# Designing a nanobody against Psychromonas acylphosphatase

The target is acylphosphatase from Psychromonas: MEEQDIQYVYKAIVKGKVQGVGFRYFTSKQAKRFNVLGHAKNLQDGSVEVLMLAKKASLLSLIQWLENGPETAIVESFEGEFIDVTEIGDEKPSGFSCL

The starting nanobody, numbered sequentially rather than by an antibody scheme: QVQLQESGGGLVQAGGSLRLSCVASGRTLSTLLNVWFRQAPGKERKFVAAIEKDDTHYAESVKGRFTISRDNAKNTVHLQMNSLKPEDTAVYYCHSFDLRTGKGYWGKGTQVTVSS

All the structures and binding effects described here come from computer prediction, not from experiments.

1. Q: What does H to D at position 95, in the binder's CDR3, do? A: The mutant comes out far behind in the prediction. Histidine only grazes the target's F26 and E71, and with aspartate the model cannot place the binder reliably. A negative charge near E71 may be unwelcome.

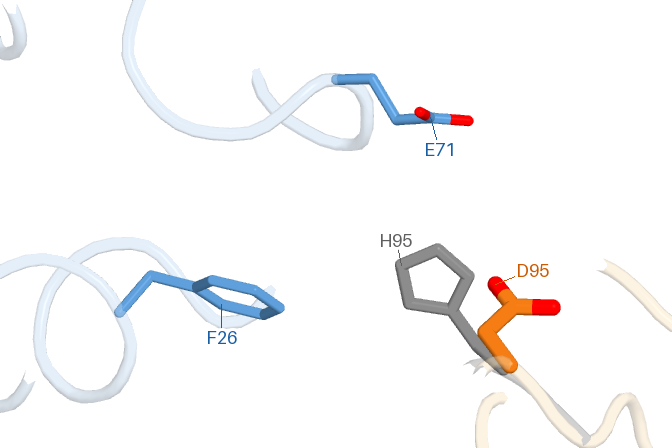
H to D at position 95, overlaid on the parent's pose near F26 and E71, with the old side chain gray, the new one orange and target residues blue. The close-ups each come from a single predicted structure, whose polar contacts are dashed; a bond that most other predictions lack is treated as absent in the text.

2. Q: What about F to L at position 97, also in CDR3? A: The prediction puts this mutant far behind the parent sequence. Phenylalanine rests against F26 on the target's helix, while the leucine version has no dependable binding pose. Both side chains are hydrophobic, and the contacts do not explain the drop.

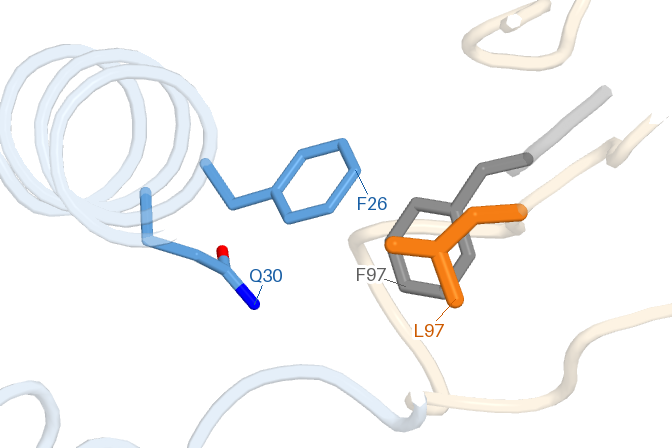
F to L at position 97, with the target's F26 and Q30.

3. Q: How does V to M at position 35, in CDR1, fare? A: It falls far behind in the prediction. Valine sits against the target's F26, and with methionine the placement of the binder becomes uncertain. The longer side chain may not fit a space that suits compact valine.

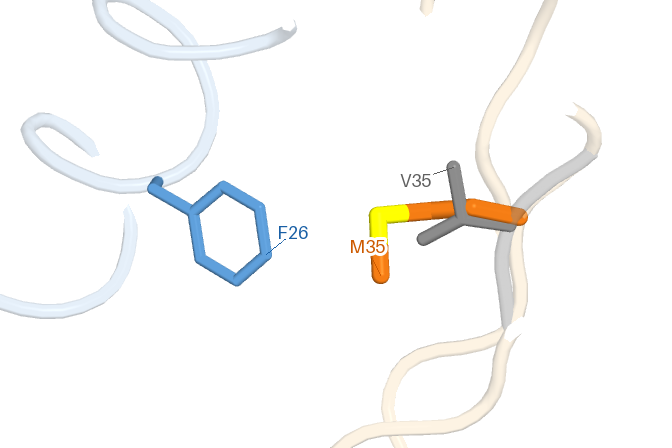
V to M at position 35, with the target's F26.

4. Q: What happens with H to M at position 57, in CDR2? A: The mutant comes out ahead in the prediction and becomes the parent sequence. Like histidine, methionine lies against the target's Y25 and C98. The binder's E52 and D55 gain backbone hydrogen bonds with Y25, and its F37 reaches the target's V21, though its F47 leaves Y25. A flexible, nonpolar side chain may help CDR2 settle around the tyrosine.

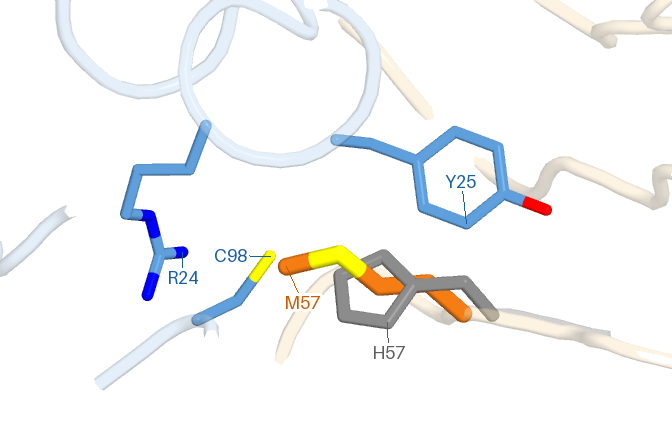
H to M at position 57, with the target's R24, Y25 and C98.

5. Q: And M to D at position 57? A: This one lands far behind in the prediction. Aspartate still touches the target's Y25 but loses C98. The binder's F47 returns to Y25, but its E52 and D55 give up their hydrogen bonds there, and D55 no longer nestles against the target's K29. Aspartate is probably too short and polar for this patch.

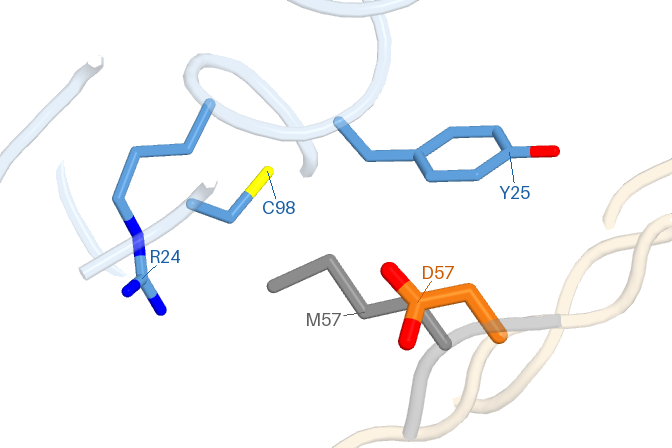
M to D at position 57, with the target's R24, Y25 and C98.

6. Q: What follows from L to F at position 99, in CDR3? A: The mutant trails far behind in the prediction. Leucine lies against the target's K29 and Q30, with backbone hydrogen bonds to Q30 and R33. Phenylalanine extends the packing to F26 and R33 but loses those bonds. Elsewhere, the binder's L33, V35 and E52 lose contacts with the target's K29, F26 and Y25 respectively, suggesting that the ring nudges the binder out of position.

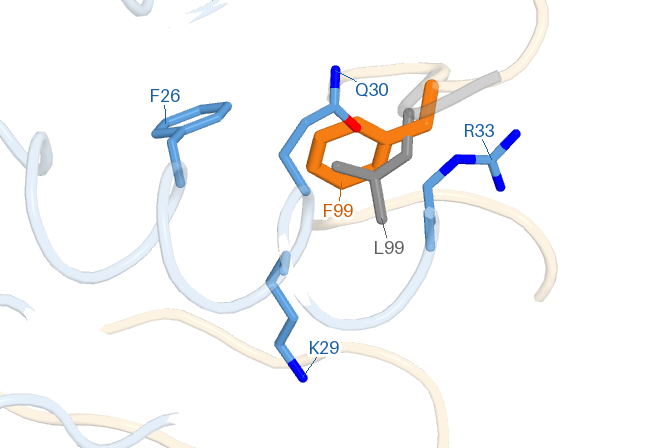
L to F at position 99, with the target's F26, K29, Q30 and R33.

7. Q: How does the model respond to D to S at position 55, in CDR2? A: It ranks the mutant far behind the parent sequence. Aspartate forms salt bridges with the target's K29 and K32 and a backbone hydrogen bond with Y25. With serine, no trustworthy pose emerges, plausibly because a neutral side chain cannot balance the lysines' charge.

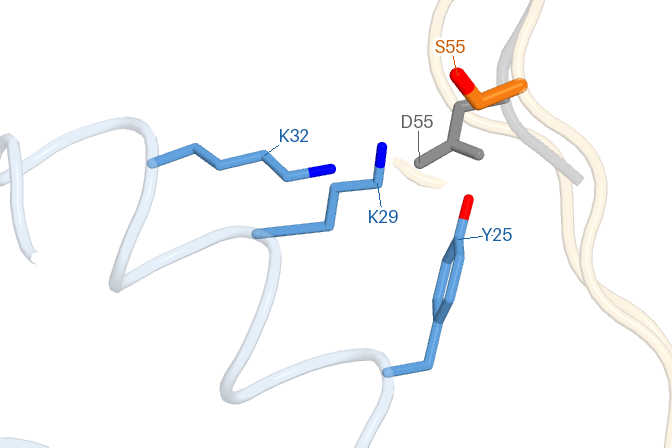
D to S at position 55, overlaid on the parent's pose, with the target's Y25, K29 and K32.

8. Q: What is the effect of T to Y at position 56, also in CDR2? A: The mutant comes out behind in the prediction. Threonine just brushes the target's Y25, and tyrosine finds no consistent partner. The binder's F47 regains Y25, but its D55 loses the hydrogen bond there. The added bulk may disturb the loop for little return.

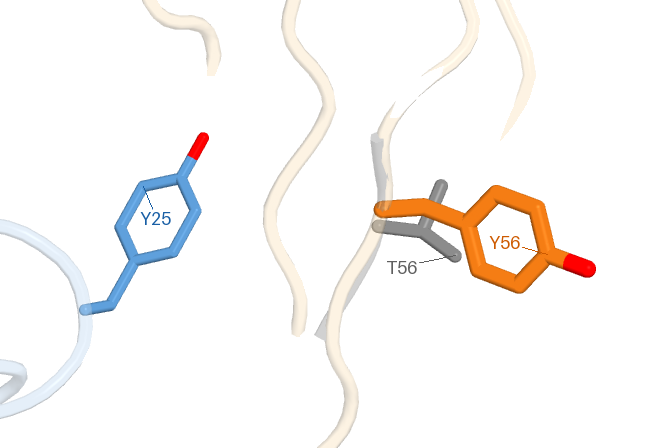
T to Y at position 56, with the target's Y25.

9. Q: Where does F to N at position 97 leave the design? A: Ahead in the prediction, so this substitution joins M57 in the parent sequence. Asparagine keeps phenylalanine's contact with the target's F26. The binder's L99 shifts its packing from the target's Q30 to R33, and its W106 stops leaning on the target's E71. A ring is evidently not required, but these contacts leave unclear why asparagine does so much better than leucine.

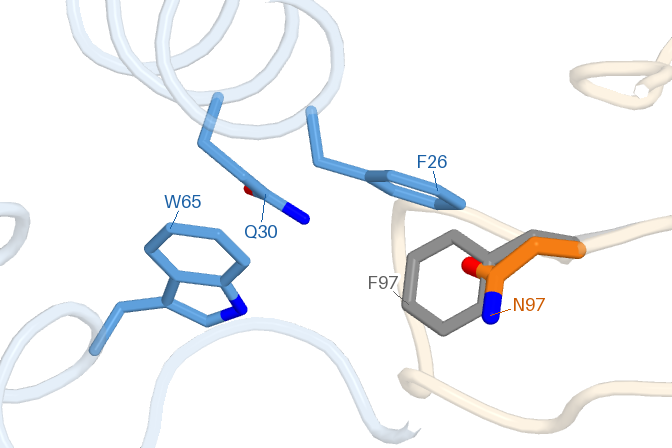
F to N at position 97, with the target's F26, Q30 and W65.

10. Q: What comes of D to F at position 55? A: In the prediction, the mutant drops far behind. Aspartate pairs with the target's K29 and K32, whereas the phenylalanine version cannot be docked with any certainty. Small serine and bulky phenylalanine both do badly, which points to the missing negative charge.

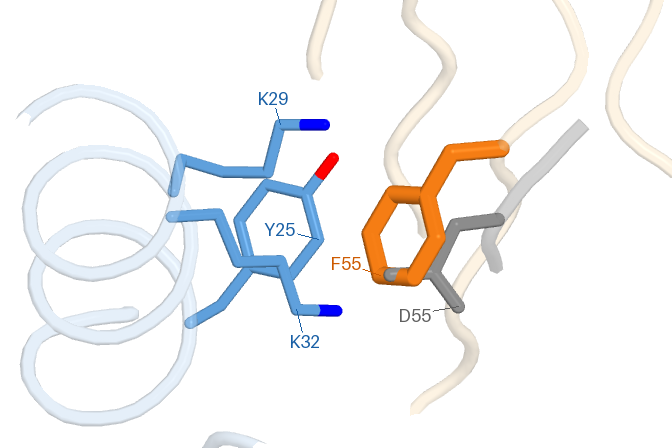
D to F at position 55, with the target's Y25, K29 and K32.

11. Q: How about L to E at position 99? A: The prediction leaves it far behind. Leucine now lies against the target's K29 and R33, with backbone hydrogen bonds to Q30 and R33. Glutamate could in principle pair with those basic residues, yet no reliable complex appears. Their long hydrocarbon stems may matter more here than their charged tips.

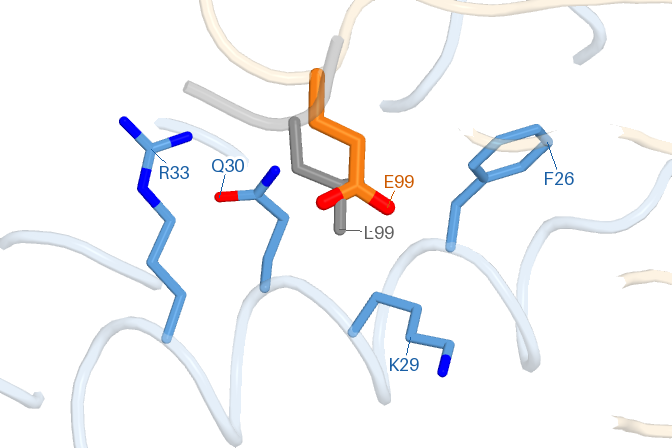
L to E at position 99, with the target's F26, K29, Q30 and R33.

12. Q: What does L to N at position 99 do? A: This mutant also finishes far behind in the prediction, with its pose unresolved. Asparagine is close to leucine in shape but polar, so leucine's nonpolar surface probably matters against the target's K29 and R33.

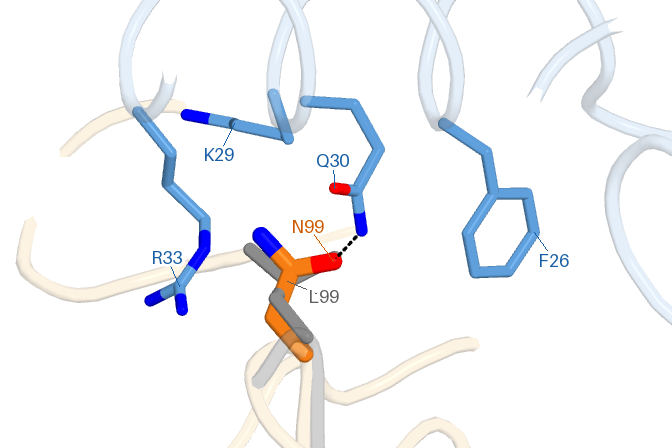
L to N at position 99, with the target's F26, K29, Q30 and R33.

13. Q: How does L to F at position 99 fare now that the parent sequence carries N97? A: Again it comes out far behind in the prediction. This time no convincing pose replaces leucine's fit against the target's K29 and R33. Hydrophobicity alone seems insufficient, and size and shape probably count too.

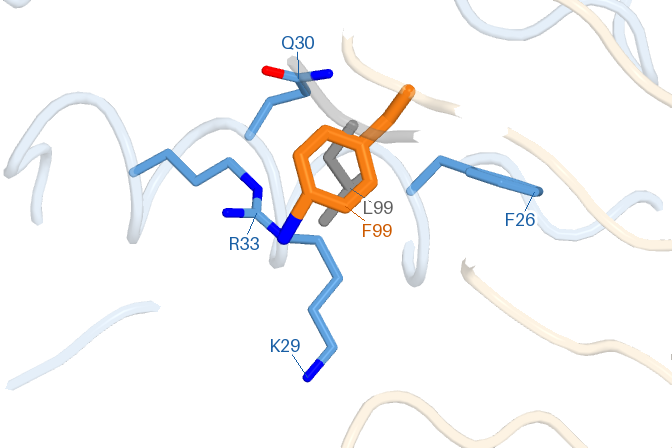
L to F at position 99, with the target's F26, K29, Q30 and R33.

14. Q: What happens with L to W at position 33, in CDR1? A: The mutant ends up far behind in the prediction. The binder's leucine tucks against the target's Y25, F26 and K29, but with tryptophan the model finds no credible arrangement. The large double ring likely crowds the helix.

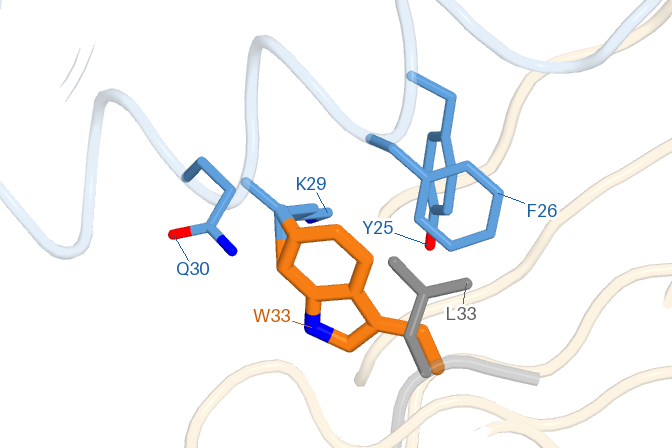
L to W at position 33, with the target's Y25, F26, K29 and Q30.

15. Q: What about M to T at position 57? A: The parent sequence stays far ahead in the prediction. Methionine spans the target's Y25 and C98, while threonine leaves the pose in doubt. Like aspartate, it may lack the reach that histidine and methionine have.

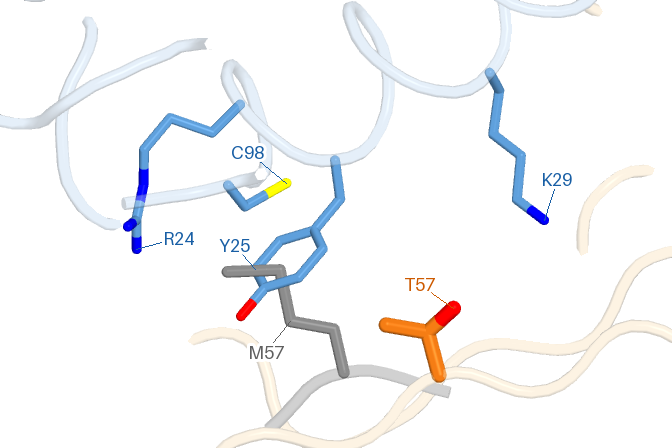
M to T at position 57, with the target's R24, Y25, K29 and C98.

16. Q: How does L to V at position 33 compare? A: It comes out ahead in the prediction and is carried into the parent sequence. Valine keeps leucine's contacts with the target's Y25 and F26 but lets go of K29. Together with the tryptophan result, this suggests a tight spot where a smaller hydrophobic side chain fits more comfortably.

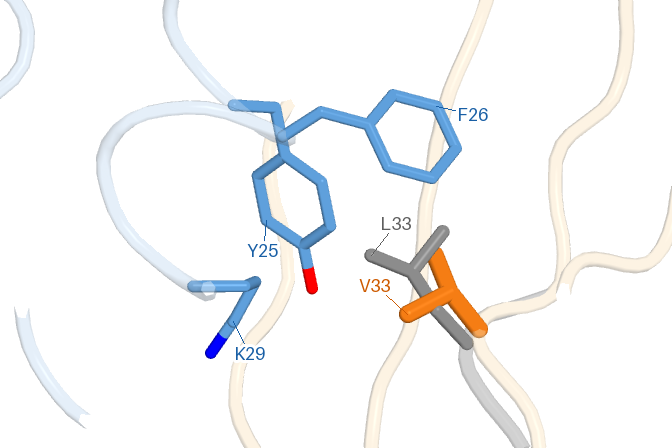
L to V at position 33, with the target's Y25, F26 and K29.

17. Q: What does G to R at position 104, in CDR3, do? A: The mutant comes out behind in the prediction. Glycine hardly meets the target's E71, whereas arginine lies against it and forms a salt bridge. The binder's F47 and W106 regain packing with the target's Y25 and E71 respectively, but its H95 loses E71 and its L99 loses the backbone hydrogen bond with Q30. The new charge pair may not repay the disturbance to CDR3.

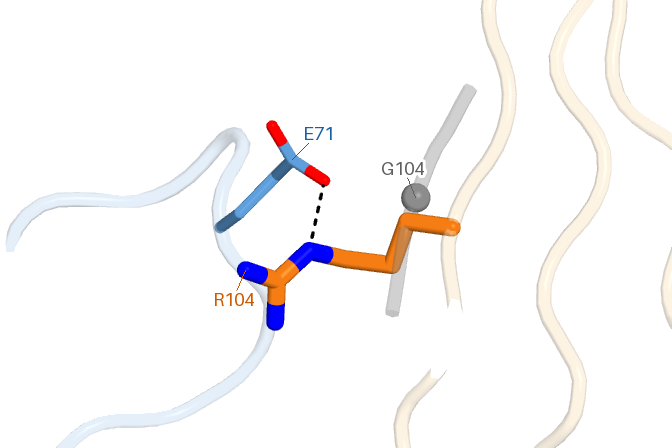
G to R at position 104, with the target's E71.

The best design combines L to V at position 33, H to M at position 57 and F to N at position 97. It comes out far ahead of the start in the prediction, with a confidently modelled interface.

Its sequence is: QVQLQESGGGLVQAGGSLRLSCVASGRTLSTLVNVWFRQAPGKERKFVAAIEKDDTMYAESVKGRFTISRDNAKNTVHLQMNSLKPEDTAVYYCHSNDLRTGKGYWGKGTQVTVSS

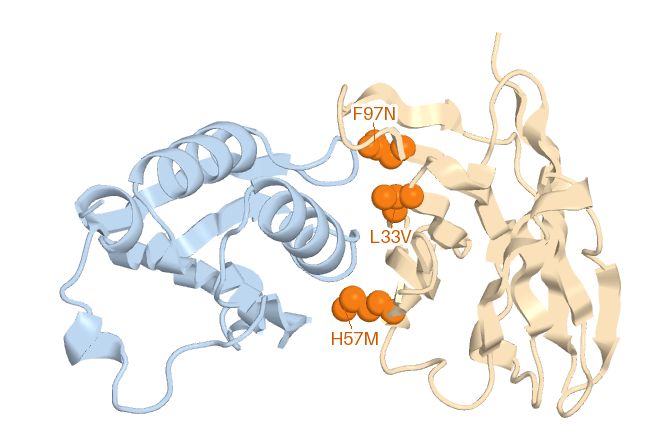
The final complex, with the target pale blue, the binder pale orange and the side chains that differ from the start shown as orange spheres.

What does this target want from a binder? The predictions favor a close fit around Y25 and F26 on its helix. In the binder, that means compact valines at 33 and 35, methionine at 57 reaching across the target's Y25 and C98, asparagine at 97 against F26, and leucine at 99 along F26, K29 and R33. They also favor aspartate at 55, facing the target's K29 and K32, and keep histidine at 95 beside E71 and T72.

Other modelled contacts go untested by substitution. The binder's A50 touches the target's Y25, E52 pairs with K29, and E44 pairs with K17. Its F37, F47 and W106 cover the target loops holding G20 to G22, E71 and T72.

The predictions argue against extra bulk at binder positions 33, 35, 56, 99 and 104, short polar side chains at 57, and polar ones at 99. They also disfavor removing the charge at 55, or placing aspartate at 95 or leucine at 97. On this surface, an added contact helps little if it appears to unsettle those already in place.